# Substitutions at the interface of a minibinder with a DUF4428 domain-containing protein

## The starting design

The starting design is a helical minibinder of 80 residues, modelled against a largely loop and strand surface of a DUF4428 domain-containing protein from *Lactiplantibacillus plantarum*.

Target sequence: PMSKKCDVCGNKLKMFKSVPVIDGKVCHDCMKKIGVDYVELPLSMSIEEILTVKEIKDLQANNQIIDPQKRWAEYKNKLKQEKI

Starting binder sequence: PSPRELARAAEDAIVLYAHHLRAALRGQSFRDVLARNPRLQRRKDRLRRAADRSPAVLMIVYIAQEFYLRLRRRLRRRRQ

Structure prediction before any mutation:
Amino acid sequence: PMSKKCDVCGNKLKMFKSVPVIDGKVCHDCMKKIGVDYVELPLSMSIEEILTVKEIKDLQANNQIIDPQKRWAEYKNKLKQEKI
Amino acid sequence: PSPRELARAAEDAIVLYAHHLRAALRGQSFRDVLARNPRLQRRKDRLRRAADRSPAVLMIVYIAQEFYLRLRRRLRRRRQ
């Protein structure tokens, strides 16, 4: 019933090459590129959380002035709202 | 990889995700669990390195994650 496509990149998921998260699936390549520890973290993360980490990494890679701790704090506050 | 390496990976995955499930049921952060348990952290790191090197180990990890999610969903439905 879940999508056969990666919820990050849209590519077709291959058997045993997709990482389950709480509300979707992300292909292994996306998890490695984003730098999320695919063994430790995805079982506690949503697609929105994964995309937030990707955004932070992309901004840092472009040498933009950002506050990663503020972005992470915003994400955590959003998670608390959804959990309540 | 040898059968022994695969068995070690399976054991590491089972132990790791059992602790993950226990933490989830207790409302505890798995990151905090790892911070307090250096041996478990070493299992996770070992499993990660093996999965990075071996598609067979990576498959074991994904299978364990799917079983974990099925159990977690089943147990959370009991609380509704």

The binder's first three helices meet the target loop running from Asp37 to Leu43, which mixes acidic and hydrophobic side chains. Helix 4 touches the same loop and extends across target residues Phe16 to Pro20, Lys25 and His28.

All structures here are predicted, and every binding outcome is computed from them rather than measured. Each step alters the parent sequence, meaning the best design up to that point.

## Step 1: Y17E, L47F, R48E and Y62I

With these substitutions, the predicted affinity of the binder for the target falls sharply. The variant cannot be placed reliably, so its contacts are unknown. In the parent sequence, binder Tyr17 hydrogen-bonds to the backbone of target Val39, and binder Arg48 pairs with target Asp37. Glutamates here may be repelled by the acidic loop, although no single change can be blamed.

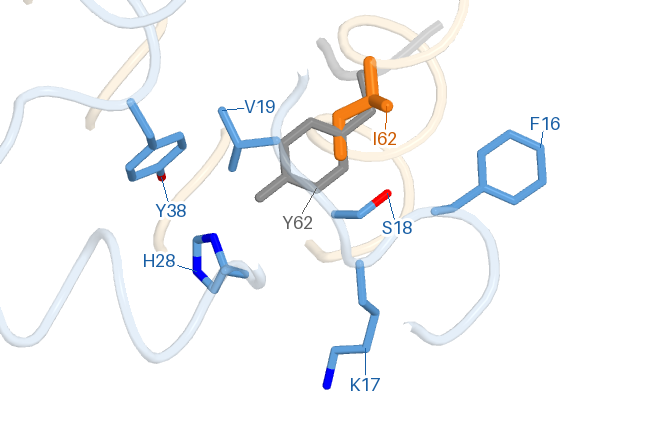
Y62I laid onto the parent pose near target Phe16, Val19 and His28, with the old side chain gray, the new one orange and target residues blue. The close-ups each come from a single predicted structure, whose polar contacts are dashed; the text goes by what most predictions agree on, which may be fewer bonds.

## Step 2: R31K

For the R31K variant, the interface is predicted to bind about as well as before. Lysine preserves the positive charge on helix 2 and its salt bridge to target Glu40, while binder His20 gains a hydrogen bond to that residue's backbone. Either base appears to serve, and the parent sequence keeps arginine.

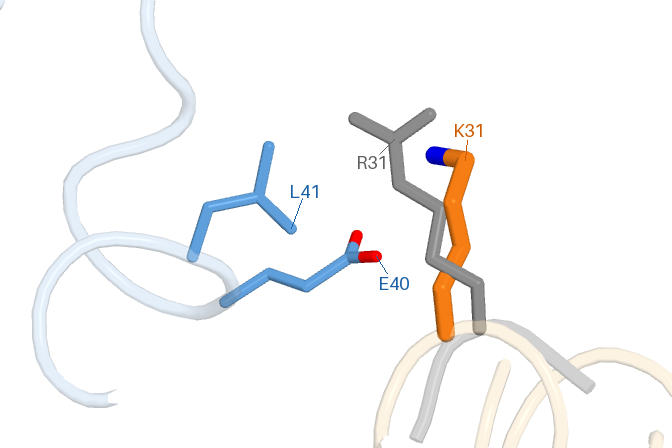
R31K beside target Glu40 and Leu41.

## Step 3: H20Q, Y62Q, Q65D and L69M

Carrying these substitutions, the binder is expected to bind worse than the parent sequence. No dependable model of the complex emerges. Binder Gln65 ordinarily packs against target Pro20 and Leu43 and hydrogen-bonds to the Tyr38 backbone. A shorter, charged aspartate may suit that setting poorly, but its effect is not isolated.

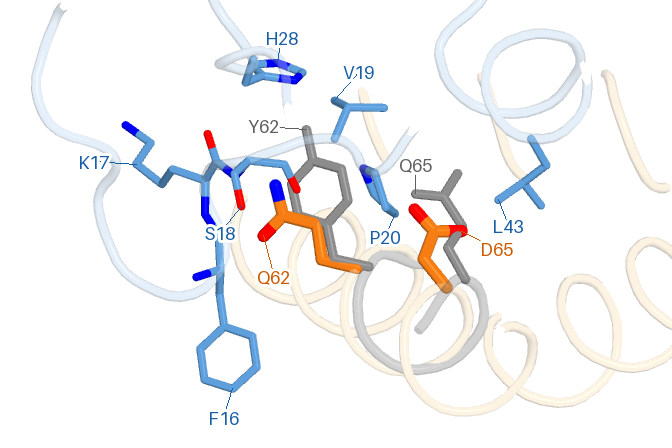
Y62Q and Q65D laid onto the parent pose near target Phe16, Pro20, His28 and Leu43.

## Step 4: Y62S, I63R and Y68F

Following these helix 4 substitutions, predicted binding is enhanced. Binder Ser62 only grazes target Phe16 and Ser18, giving up the tyrosine's broad packing and its hydrogen bond to target His28. Binder Arg63 loses the isoleucine's contact with target Phe16, and binder Phe68 loosens from target Leu43. Although binder Tyr17 gains packing against target Val39, the contacts do not readily explain the improvement. All three substitutions are carried forward.

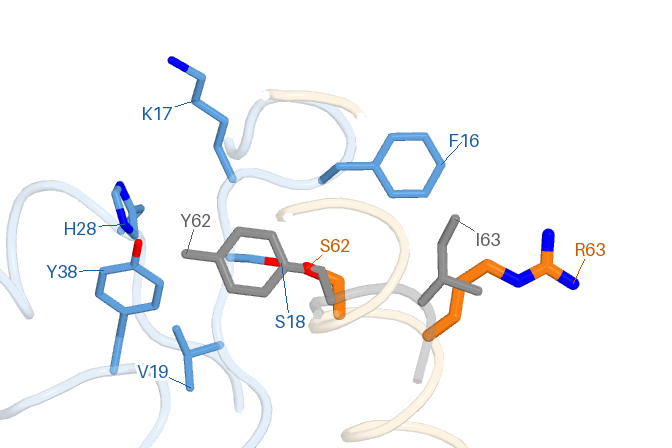
Y62S and I63R beside target Phe16, Ser18 and His28.

## Step 5: S62L

With S62L, the computed affinity stays about where it was. Leucine lies against target Phe16 through Val19, a stretch that serine scarcely reaches. Filling this space therefore seems to offer little by itself, and serine is retained.

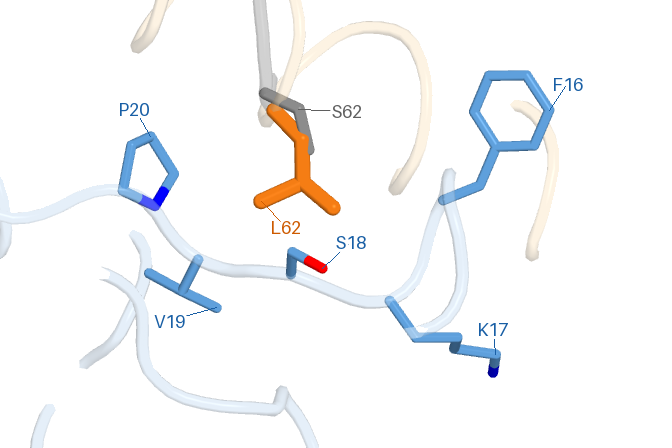
S62L beside target residues Phe16 to Pro20.

## Step 6: L16M, H20F, L34M and E66R

For this variant, the modelled interface binds worse. Binder Met16 packs more closely against target Val39, and binder Phe20 and Met34 keep their predecessors' partners. Binder Arg66 hydrogen-bonds to target Ser18, but puts a positive charge beside target Lys25, where glutamate forms a salt bridge. The links from binder Arg31 and Arg72 to target Glu40 and Leu43 also disappear. Repulsion and lost polar contacts plausibly outweigh the added packing.

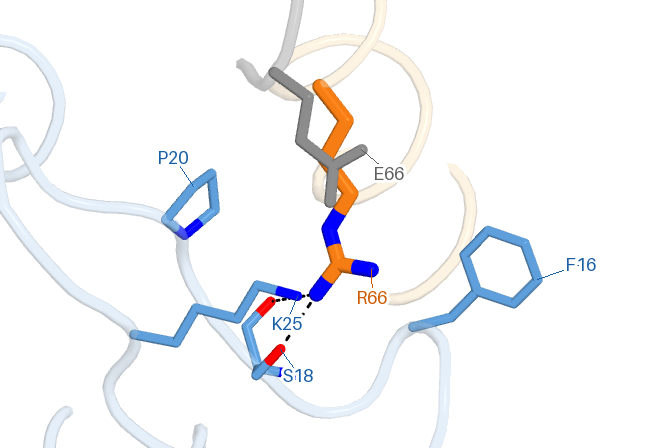
E66R beside target Ser18, Pro20 and Lys25.

## Step 7: Q65M, E66L and R72G

Carrying these substitutions, the binder is predicted to bind worse than the parent sequence. Its placement is uncertain, but the new residues cannot reproduce the hydrogen bonds from binder Gln65 and Arg72 to the target backbone at Tyr38 and Leu43, or the salt bridge from binder Glu66 to target Lys25. Glycine may also destabilize helix 4.

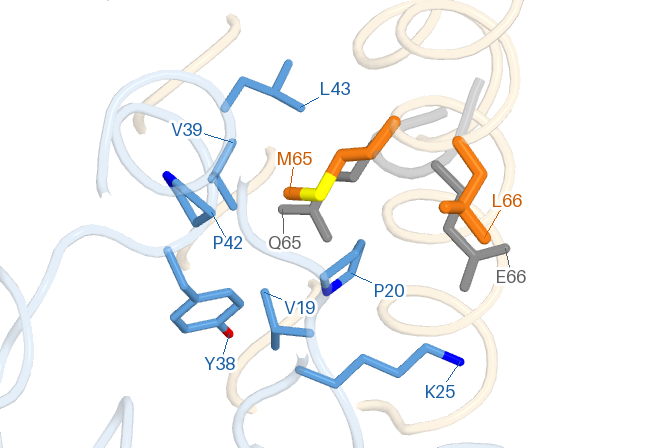
Q65M and E66L beside target Pro20, Lys25, Tyr38 and Leu43.

## Step 8: A51M

Following A51M, computed binding is reduced. In the parent sequence, Ala51 on binder helix 3 sits against target Tyr38. The variant yields no trustworthy arrangement, but a reasonable inference is that this close approach leaves too little room for methionine.

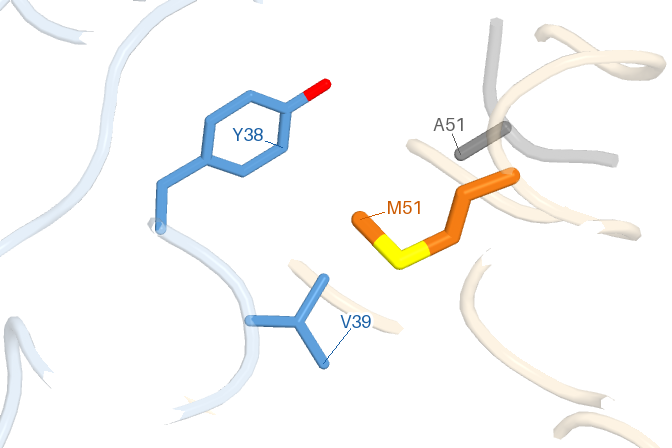
A51M beside target Tyr38 and Val39.

## Step 9: K44E, A51F, S62F and R73M

With these substitutions, predicted affinity falls steeply, and the binding geometry is unresolved. Binder Lys44 normally bridges target Asp37 and Glu40, so glutamate would turn attraction into repulsion. Added bulk at binder position 51 could contribute, as could losing the hydrogen bonds from binder Arg73 to the target backbone at Val21 and Ile22.

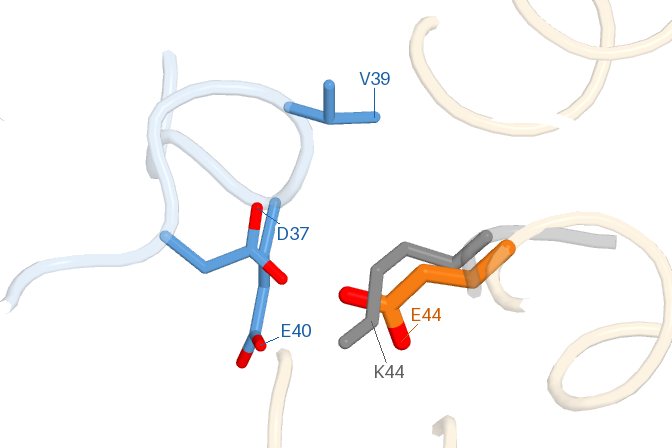
K44E laid onto the parent pose near target Asp37, Val39 and Glu40.

## Step 10: F30R, L34F, A51L and S62R

For this variant, the interface is expected to bind worse. Binder Phe30 and Leu34 both rest against target Glu40 in the parent sequence, and the model is too uncertain to show what their replacements do. Crowding of target Tyr38 by binder Leu51 would agree with the A51M result, without excluding other causes.

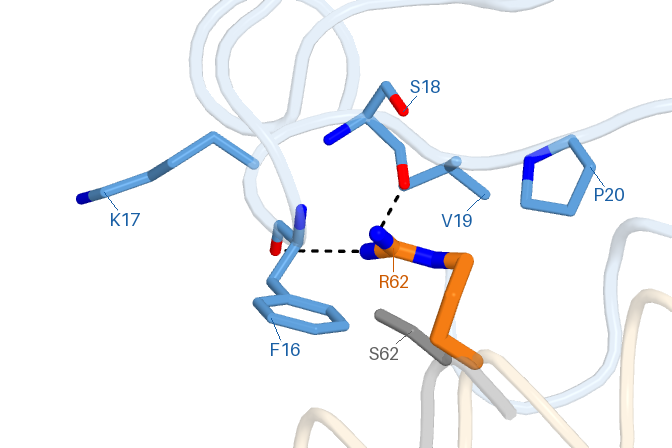
S62R beside target Phe16, Lys17 and Ser18.

## Step 11: H20M, D52W and R72S

Carrying these substitutions, the binder has weaker predicted binding than the parent sequence, with no well-defined position on the target. Tryptophan replaces binder Asp52, a compact hydrogen-bonding partner of target Tyr38, and serine is probably too short to reach the target Leu43 backbone as binder Arg72 does. Either change might matter.

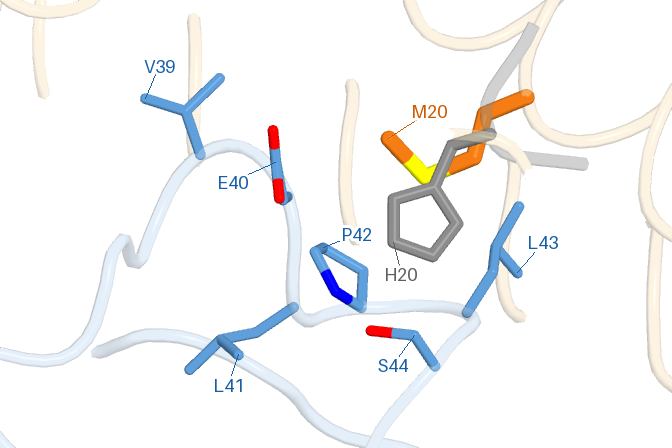
H20M beside target residues Val39 to Ser44.

## Step 12: Y17W, R48G and R72T

Following these substitutions, predicted binding is greatly reduced. The new contacts cannot be assigned, but each replaced side chain makes a polar link to the target loop: binder Tyr17 to the Val39 backbone, binder Arg48 to Asp37, and binder Arg72 to the Leu43 backbone. Glycine would also forfeit the arginine's packing against target Tyr38 and Val39.

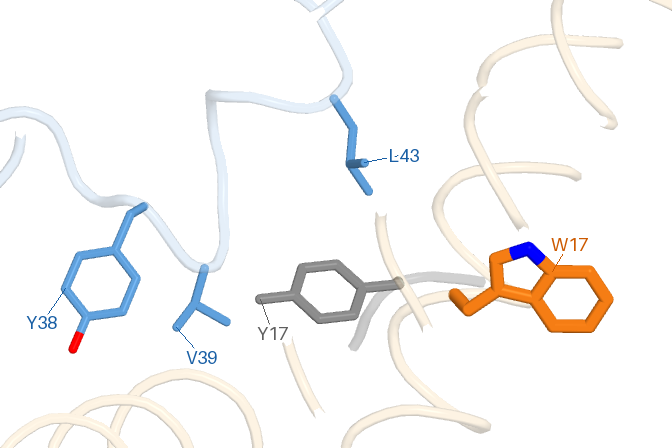
Y17W beside target Tyr38, Val39 and Leu43.

## Step 13: S62D, E66M, L69W and R72T

With these helix 4 substitutions, the modelled affinity rises. Binder Asp62 packs against target Phe16, while binder Met66 keeps contact with target Pro20 without the salt bridge to Lys25. Binder Trp69 retains the leucine's packing against target Pro20 and Leu43, and exchanges that against Val21 and Ile22 for a hydrogen bond to the Val21 backbone. Binder Thr72 leans on target Leu43 instead of bonding to its backbone.

Elsewhere, binder Tyr17 and His20 gain packing against target Leu41, and some contacts from helices 2 and 3 lapse. An indole, with its broad face and hydrogen-bond donor, seems suited to this site, but the gain belongs to the set. All four substitutions enter the parent sequence.

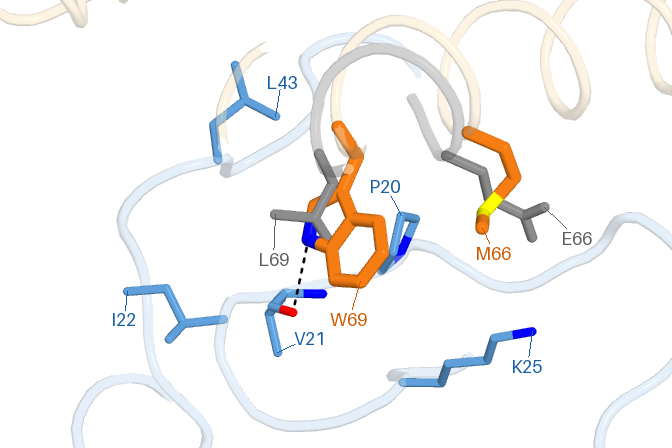
L69W and E66M beside target Pro20, Val21, Lys25 and Leu43.

## Step 14: R48K

For the R48K variant, the interface is predicted to bind far worse. Lysine still lies along target Asp37, Tyr38 and Val39, but the salt bridge to Asp37 is gone. Binder Tyr17 and His20 also lose hold of target Leu41, although some packing appears elsewhere. In contrast to binder position 31, this site seems to need the reach and hydrogen-bonding geometry of arginine as well as its charge.

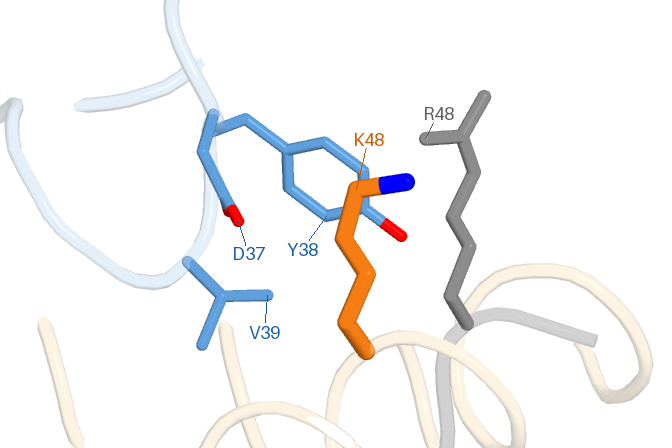
R48K beside target Asp37, Tyr38 and Val39.

## Step 15: L58V, W69S and R76K

Carrying these substitutions, the binder is expected to bind far worse than the parent sequence, and the complex cannot be modelled with assurance. Valine shortens binder Leu58, which contacts target Phe16, Lys17 and Tyr38, and serine removes the indole lying against target Pro20 and Leu43. Lost packing is a plausible cause, since binder Arg76 only brushes the target.

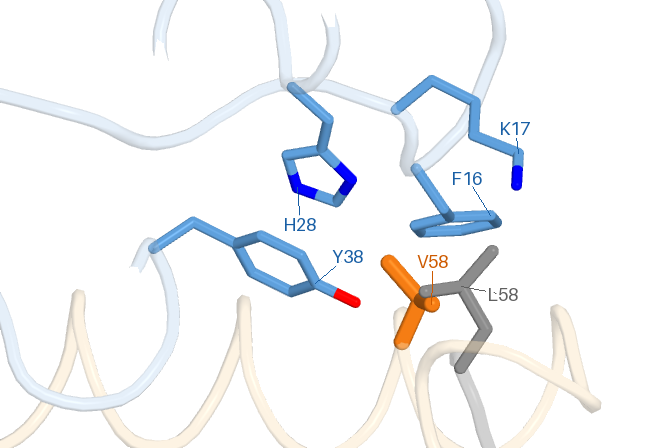
L58V beside target Phe16, Lys17, His28 and Tyr38.

## Step 16: L16I, R48H and A51I

Following these substitutions, computed binding is sharply reduced. No reliable structure is available, but two of the positions have already proved sensitive on their own. Binder His48, short and mostly neutral, is unlikely to maintain the salt bridge to target Asp37, and binder Ile51 may crowd target Tyr38.

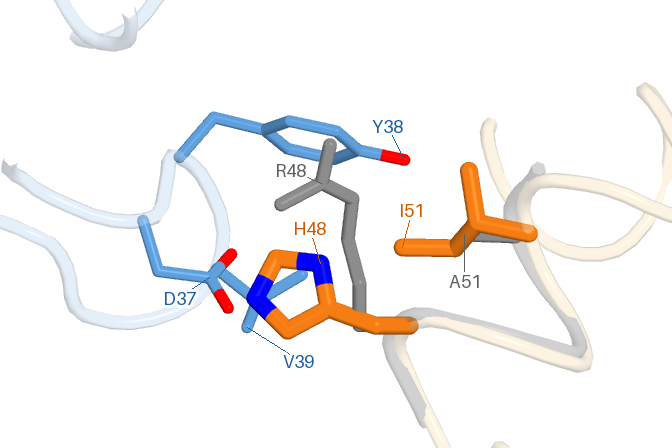
R48H and A51I laid onto the parent pose near target Asp37, Tyr38 and Val39.

## Step 17: T72Y

With T72Y, the predicted affinity rises greatly. Where threonine contacts only target Leu43, tyrosine spans Ile22 and Leu43, joining hydrophobic residues from separate loops. Binder Leu21 and Ala24 also close onto target Leu43, and binder Tyr17 gains packing against target Glu40. This fuller enclosure probably outweighs two losses: binder His20 leaves target Leu43, and binder Lys44 gives up its salt bridge to target Glu40. The substitution is carried forward.

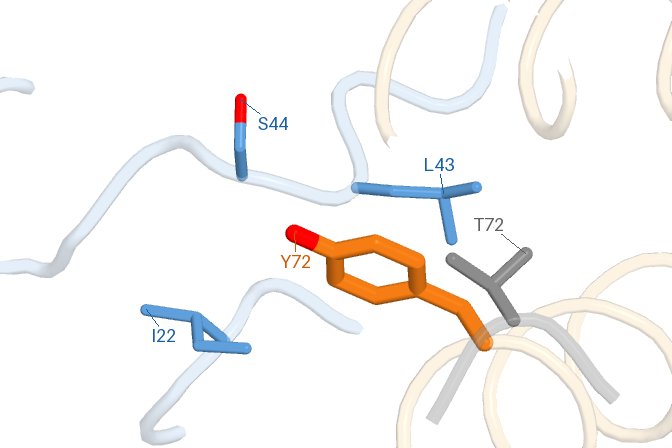
T72Y beside target Ile22, Leu43 and Ser44.

## Step 18: K44L

For the K44L variant, the modelled interface binds far worse. Binder Lys44 packs along target Asp37, Val39 and Glu40 and forms a salt bridge with Asp37, whereas leucine is uncharged and hardly reaches them. Binder Tyr17, Leu21 and Phe30 each lose packing too, suggesting that the lysine helps seat the whole loop. Lysine is retained.

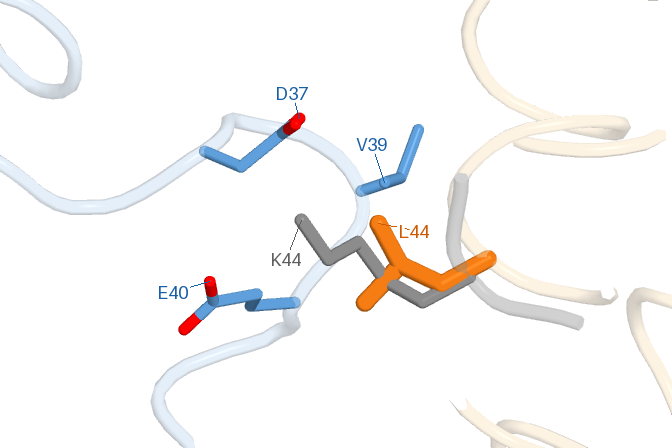
K44L beside target Asp37, Val39 and Glu40.

## The resulting design: Y62D, I63R, E66M, Y68F, L69W and R72Y

The best design is that of step 17, which builds on steps 4 and 13. Its interface is modelled with confidence, and it is predicted to bind far better than the starting design.

Final binder sequence: PSPRELARAAEDAIVLYAHHLRAALRGQSFRDVLARNPRLQRRKDRLRRAADRSPAVLMIVDRAQMFFWRLYRRLRRRRQ

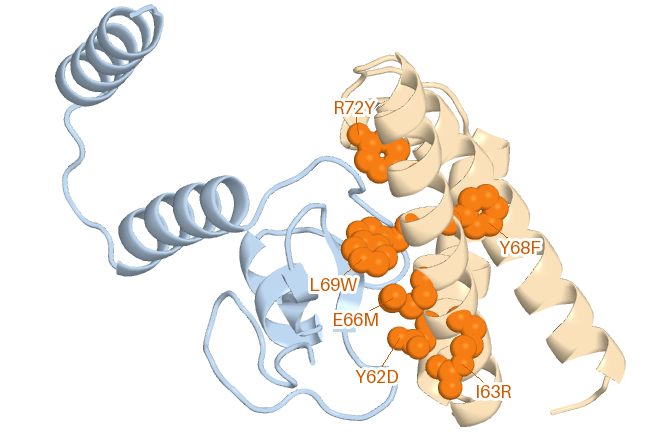
The whole final complex, with the target pale blue, the binder pale orange and side chains that differ from the start as orange spheres.

## What the predictions favor

The predictions favor a binder that anchors target Asp37 with Lys44 and Arg48 and keeps a small residue, Ala51, against target Tyr38. They also favor a large aromatic side chain, Tyr72, across target Ile22 and Leu43. Single substitutions support each of these preferences.

Support is less direct for binder Trp69 and Met66 over target Pro20, for binder Leu58 against target Phe16 and Tyr38, and for binder Tyr17, His20, Asp52 and Gln65, which hydrogen-bond to the target loop, since these change only in combination. Binder position 31 accepts either lysine or arginine, and position 62 gains little from extra packing alone.

The changes to avoid, on these predictions, are bulk at binder position 51, probably smaller side chains at 58 and 69, and above all any replacement at 44 or 48 that gives up a salt bridge to target Asp37, even one as conservative as lysine for arginine.